Interviewer: How does an antibody grip a surface that mixes acidic loops with exposed aromatic rings? That is the problem at this site on a GIY-YIG domain-containing protein from Vibrio.

Target: MEYDFEGLYFGDWKPWSSLSNSWKHQDIPQQFGIYGVYLLATFDSEEKVKPFAPENMPSDIIYIGMSSHIDRRLSSSHKAIKRYRKISGDRALEKLWVIKADSKWNNSKDKVEGQAYVAYWERLLLLNYVRAYKTFPLLNSQ

Starting Fv: VH: QVQLQQSGGGSVKPGGSLKLSCSASGFDIIMSFMSWVRQTPEKRLEWVASMGPIVPPHYPDTVKGRFTISRDTVKNIVYLQMSSLRSEDTAMYYCVRSFNQRRYWGQGTTVTVSS VL: DVLLTQTPLSLPVSLGEQASISCRSSQSLLLSENQNPLEWYLQKPGQSPKLLIYKASNRASGVPDRFSGSGSGTDFTLKISRVEAEDLGIYYCFQNLHLPYTFGGGTKLEIK

Modelled complex:
Amino acid sequence: MEYDFEGLYFGDWKPWSSLSNSWKHQDIPQQFGIYGVYLLATFDSEEKVKPFAPENMPSDIIYIGMSSHIDRRLSSSHKAIKRYRKISGDRALEKLWVIKADSKWNNSKDKVEGQAYVAYWERLLLLNYVRAYKTFPLLNSQ
Amino acid sequence: QVQLQQSGGGSVKPGGSLKLSCSASGFDIIMSFMSWVRQTPEKRLEWVASMGPIVPPHYPDTVKGRFTISRDTVKNIVYLQMSSLRSEDTAMYYCVRSFNQRRYWGQGTTVTVSS
Amino acid sequence: DVLLTQTPLSLPVSLGEQASISCRSSQSLLLSENQNPLEWYLQKPGQSPKLLIYKASNRASGVPDRFSGSGSGTDFTLKISRVEAEDLGIYYCFQNLHLPYTFGGGTKLEIK
């Protein structure tokens, strides 16, 4: 069964090590709550980094999440990043990439409805990954 | 294969009502973003209604309160109920499915509002 | 409401020539870094509109690579590198970011 992800707008993959103030929520309007879905992946080389499409989930994805504060969620002190570093060592972060997606409904004045849209997309992405690989991404398991 | 078969158009006097139907096959409308788009005799395209799986019905102010998009998920039909029709509502009405940046258009149904 | 202004309104061309159509938006259509919910449609005579380009620059499935879209924010362009007879019709830009969703007024591509 194919799922519809239209309304969720993905940017480009960026190295986690390259994250800067330009990725803080000030580049995304913060007035209306949760702004995006994000994915973490490990790619062995830049040549493996392809534009993301929800219908073609890379197996390299290790985490799917949502947040209004992507910079805080992706900091070195974040639970998921700490866990990944512990499992794979500090050098593993050199291969870590992140992508975010905005919902076209992010400008909704209904903050609760906006959060629901983002949560809906996150769950569909997780379901797509599970259907492709028969397991959750590494860091989505507890 | 995806198909959208439209019906229910016709001629009506100003102030009248019509209900357009869009019968869908090859997909479940409950899982799709469905829209109505009209094309005036001057060939201008205008969006008039949409609804999606979790997105409620919404409309431009030009038709809000007069038009209602609805669906029957058992019969797999999308409707456009039009009331208080005006001469400027005269157009070819298209049913449109949007799904993962793909667009599927019905064949169009003509609505003429004239005295 | 977002006004999409297309130029030119009519574009006569010879077969094999390049064609370029402009769409200017009264409000920015930039949602994220490079995401602009702007689409291009072609309506051939007697047919429903057909999607050519989505998100300003992505070709829809089955659309020949002679069609290309570009632009960001408020200024967008559709180019046809070598016009063929099957390309004739009316081209519309469309934004689906700001309610109400709006179309441009159309550009008729026709043979000289």

Designer: Buried charges generally need polar partners, and rings need close packing. All structures and outcomes here are computed, not measured. Binder residues carry HC or LC, for heavy or light chain, and unlabelled residues are the target's. Numbering is sequential along each chain.

Interviewer: What do LC N34G, Q35F, P37F and N96S do?

Designer: Originally, LC Asn34 hydrogen-bonds to Asp12, LC Gln35 to the Phe10 backbone, and the LC Asn96 backbone to Lys104. LC Gln35 and LC Pro37 rest against Tyr9. The variant is far inferior by the score, with no reliable pose. Two new rings may crowd Tyr9.

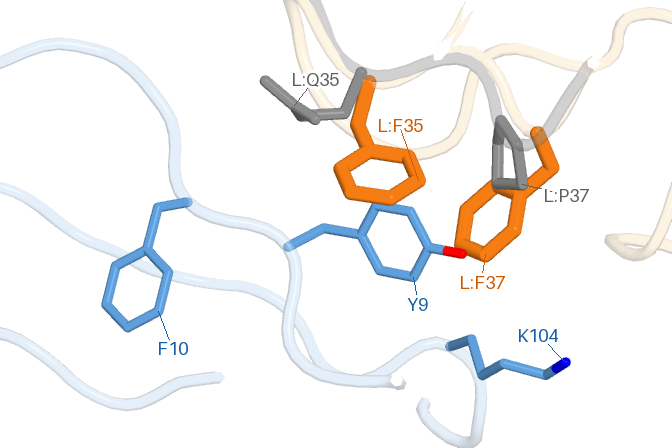
LC Q35F and P37F overlaid on the earlier pose, with old side chains gray, new ones orange, and target Tyr9, Phe10 and Lys104 blue. Here and below, any dashes link polar atoms that lie close in one sampled model; the description keeps to bonds found in a majority of the models.

Interviewer: And HC F99V and R102Y with LC E33N and Q35M?

Designer: HC Phe99 covers Glu2 through Asp4, HC Arg102 pairs with Glu2, LC Glu33 pairs with Lys14, and LC Gln35 meets Tyr9 and Phe10. This too is far inferior, and its placement is uncertain. Removing both packing and charge around Glu2 may be responsible.

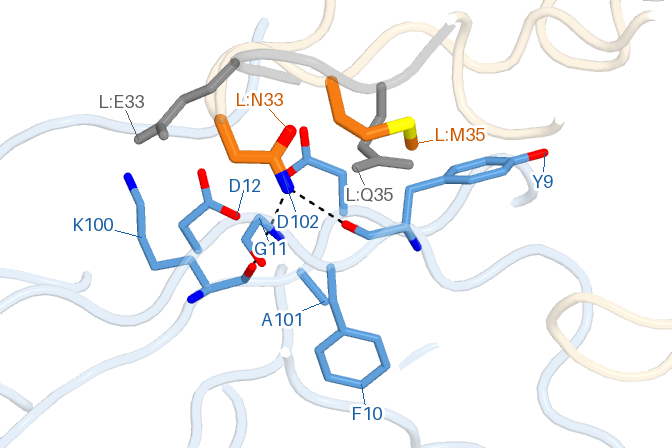
LC E33N and Q35M near target Tyr9, Phe10 and Asp12.

Interviewer: What about HC F33V with LC S32H, N34R and L97Q?

Designer: Only LC Asn34 has a firm contact, with Asp12. By the score, the result is far inferior. LC Arg34 forms a salt bridge with Asp12 and LC His32 reaches Ile28 and Asp102, but HC Asn100 loses Glu2 and LC Glu33 loses Lys14. Those losses may outweigh the gains.

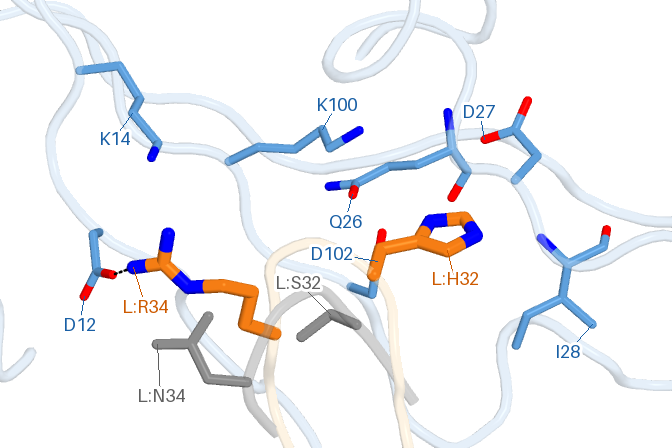
LC S32H and N34R near target Asp12, Ile28 and Asp102.

Interviewer: The next round pairs HC M31K with LC Q35N.

Designer: HC Met31 grazes Tyr3 and Asp4, while LC Gln35 lies against Tyr9 and Phe10. The pair is superior by the score and becomes the working design. The shorter LC Asn35 keeps Tyr9 and the Phe10 backbone bond, and HC Lys31 brushes Met1. Lysine may suit the acidic surroundings, but the contacts don't explain the gain.

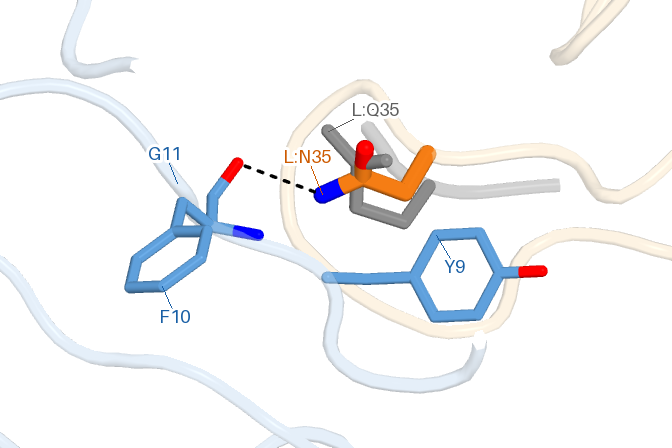
LC Q35N beside target Tyr9, Phe10 and Gly11.

Interviewer: What if HC K31M and LC N35Q reverse that, alongside HC Q101F and LC L99A?

Designer: Beyond the contacts just described, HC Gln101 holds Glu6, and LC Leu99 has no steady partner. The score is about level, so the working design stays. HC Phe101 keeps its backbone bond to Glu6 and adds Tyr9 packing, perhaps offsetting the reversals.

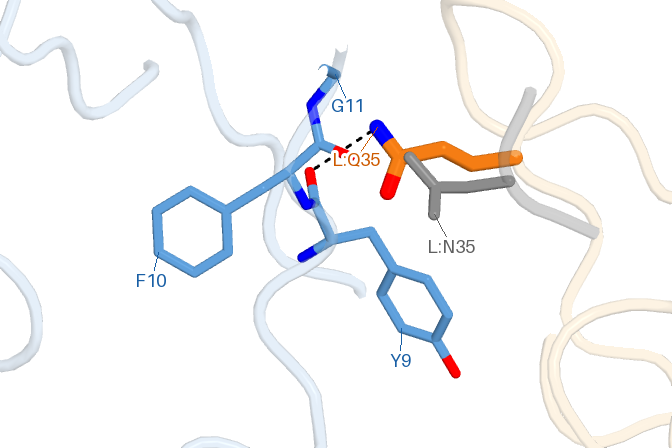
LC N35Q beside target Tyr9, Phe10 and Gly11.

Interviewer: How about HC P56Y and S98G with LC S32D and N96G?

Designer: HC Pro56 skims Tyr117, HC Ser98 skims Asp4 and Glu6, LC Ser32 touches Asp102, and LC Asn96 bonds to Lys104. This set proves far inferior. No dependable pose emerges, though glycines could loosen the loops and aspartate could repel Asp102.

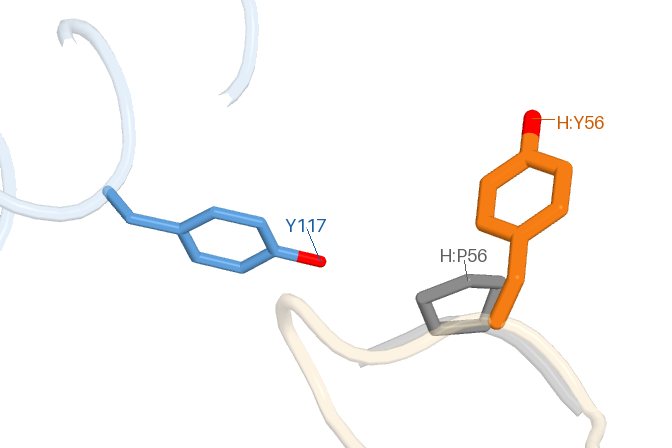
HC P56Y overlaid on the earlier pose, near target Tyr117.

Interviewer: And HC N100G with LC L31I, S32T and L99M?

Designer: HC Asn100, in CDR-H3, hydrogen-bonds to Glu2, Asp4 and the backbones of Tyr3 and Phe5. LC Leu31 touches Tyr9 and Lys104, and LC Ser32 touches Asp102. The score marks this far inferior. Glycine keeps only its backbone bond to Asp4, while HC Gln101 releases Glu6 and HC Arg102 releases Glu2. The asparagine side chain probably organizes this stretch.

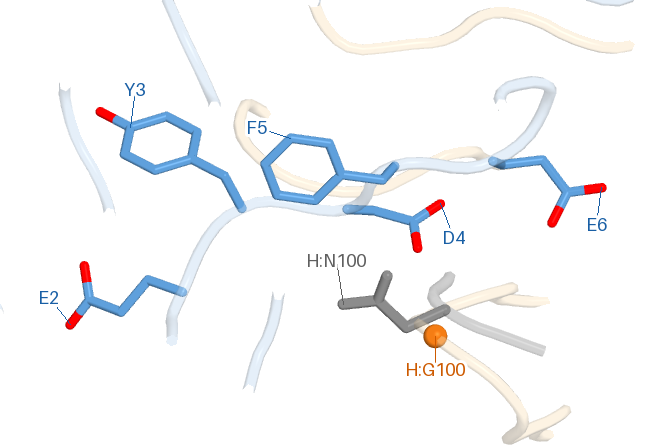
HC N100G beside target Glu2 through Glu6.

Interviewer: What comes of HC S98N with LC P37S?

Designer: HC Ser98 only grazes Asp4 and Glu6, and LC Pro37 leans on Tyr9. The pair is inferior by the score. LC Ser37 adds a hydrogen bond to Tyr9, but HC Gln101 loses its Glu6 packing. Tyr9 may prefer a nonpolar neighbour here.

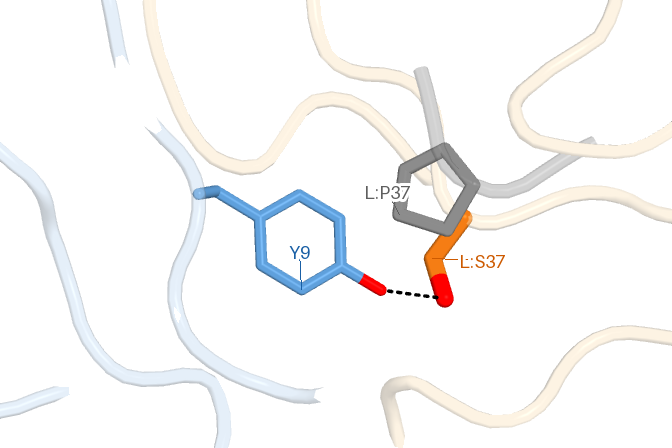
LC P37S beside target Tyr9.

Interviewer: And HC V55I and P56R with LC L30R and P37I?

Designer: HC Val55 touches Trp105, HC Pro56 skims Tyr117, LC Pro37 meets Tyr9, and LC Leu30 has no stable contact. Superior by the score, this becomes the working design. HC Ile55 spans Trp105 and Tyr117, HC Arg56 forms a salt bridge with Glu113, and LC Ile37 keeps Tyr9. Fuller packing and charge pairing plausibly help, though no mutation is isolated.

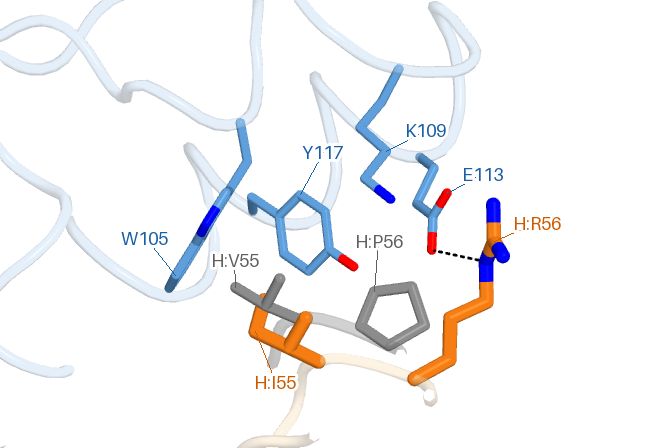
HC V55I and P56R near target Trp105, Glu113 and Tyr117.

Interviewer: What about HC K31F, R56P and R103K with LC R30L?

Designer: HC Lys31 now rests on Met1, HC Arg56 pairs with Glu113, HC Arg103 pairs with Glu6, and LC Arg30 lacks a partner. The outcome is inferior. HC Phe31 and HC Lys103 preserve their positions' contacts, so losing Glu113 is a likely cause.

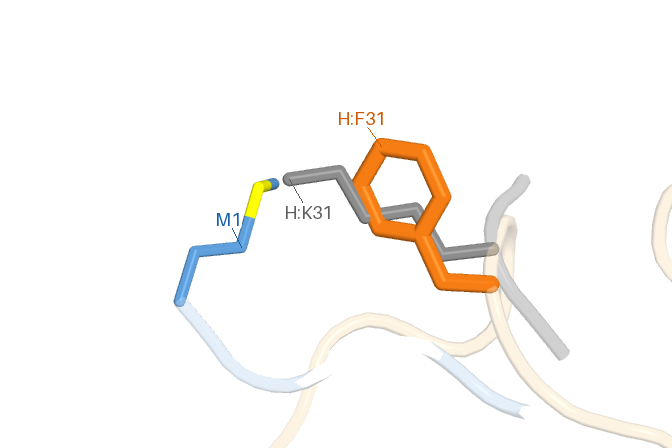
HC K31F beside target Met1.

Interviewer: How do HC N100Y and LC L31R fare?

Designer: HC Asn100 holds Glu2 through Phe5, and LC Leu31 contacts Tyr9, Asp102 and Lys104. Replacing them is far inferior by the score. LC Arg31 gains a salt bridge with Asp102, but the pose shifts and CDR-H3 loses bonds to Glu2 and Glu6. Tyrosine probably cannot reproduce the amide's bonding geometry.

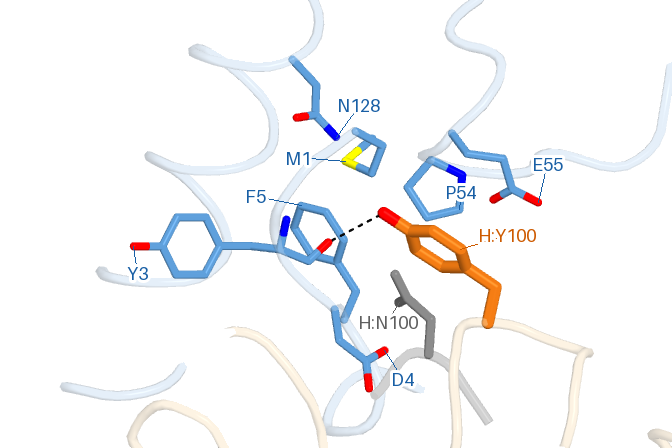
HC N100Y near target Tyr3, Phe5, Pro54 and Glu55.

Interviewer: And HC I54R, R56F and F99Y with LC L31T?

Designer: HC Ile54 lies against Tyr117 and Tyr120, HC Arg56 pairs with Glu113, HC Phe99 covers Glu2 through Asp4, and LC Leu31 meets Tyr9, Asp102 and Lys104. This round comes out far inferior, without a trustworthy pose. Putting polar groups at packing positions may be the cost.

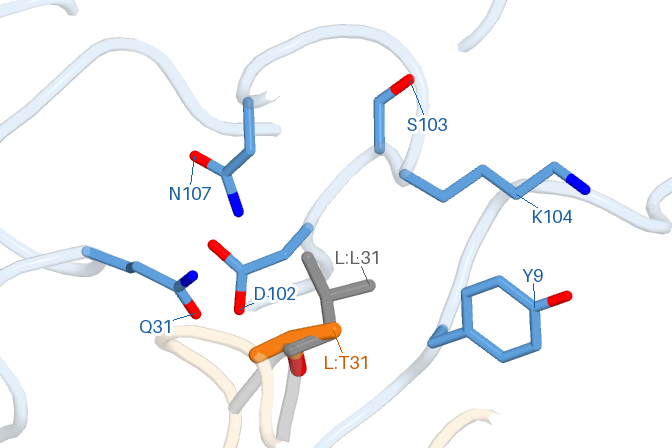
LC L31T overlaid on the earlier pose, near target Tyr9, Asp102 and Lys104.

Interviewer: What follows from HC I54L and N100F with LC N35V and L97S?

Designer: HC Ile54 meets its tyrosines, HC Asn100 and LC Asn35 bond to target backbone, and LC Leu97 grazes Lys104. The variant is far inferior. HC Leu54 keeps both tyrosines, but the hydrogen bonds from both amides vanish and the pose moves. Packing apparently cannot replace them.

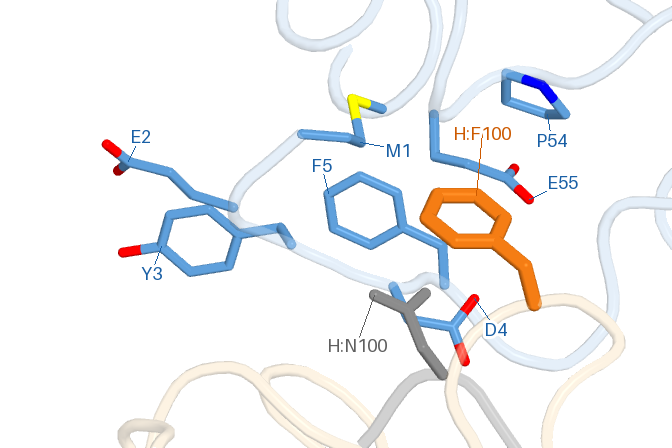
HC N100F near target Met1, Tyr3, Asp4 and Pro54.

Interviewer: And HC K31F, R56Y and Q101M with LC I37L?

Designer: The old residues contact Met1, Glu113, Glu6 and Tyr9, respectively. The score is roughly unchanged, and the working design stays. HC Tyr56 lies against Glu113 and hydrogen-bonds to Asp110, possibly compensating for the salt bridge. HC Met101 retains the bond to Glu6, and LC Leu37 still meets Tyr9.

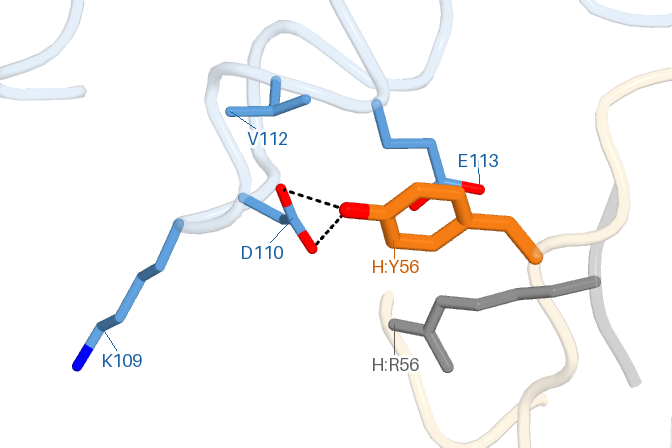
HC R56Y near target Asp110 and Glu113.

Interviewer: Which design is best overall?

Designer: The one carrying HC M31K, V55I and P56R with LC L30R, Q35N and P37I. It is far superior to the start by the score, and its predicted interface is moderately confident.

Its sequence: VH: QVQLQQSGGGSVKPGGSLKLSCSASGFDIIKSFMSWVRQTPEKRLEWVASMGPIIRPHYPDTVKGRFTISRDTVKNIVYLQMSSLRSEDTAMYYCVRSFNQRRYWGQGTTVTVSS VL: DVLLTQTPLSLPVSLGEQASISCRSSQSLRLSENNNILEWYLQKPGQSPKLLIYKASNRASGVPDRFSGSGSGTDFTLKISRVEAEDLGIYYCFQNLHLPYTFGGGTKLEIK

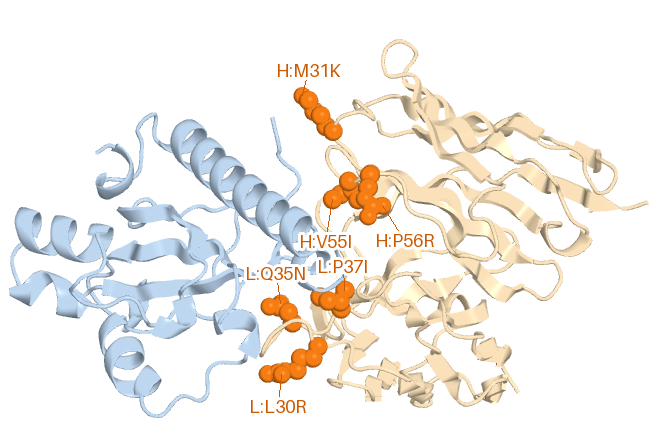
The final complex, with the target pale blue, the binder pale orange and mutated side chains as orange spheres.

Interviewer: So what does this target want?

Designer: With mutations grouped, individual roles remain inferences. Along the acidic N-terminal loop, the predictions favor HC Asn100 for hydrogen bonds, HC Phe99 for packing, and HC Arg102 and HC Arg103 opposite Glu2 and Glu6. HC Gln101 bonds through its backbone and seems more tolerant.

They favor aliphatic side chains against the rings: HC Ile54 and HC Ile55 at Trp105, Tyr117 and Tyr120, and LC Leu31 and LC Ile37 at Tyr9. They also favor an amide at LC position 35 for the Phe10 backbone, and arginine or perhaps tyrosine at HC position 56 to reach Glu113. They disfavor glycine in contacting loops, polar replacements at packing positions and, most consistently, replacing HC Asn100.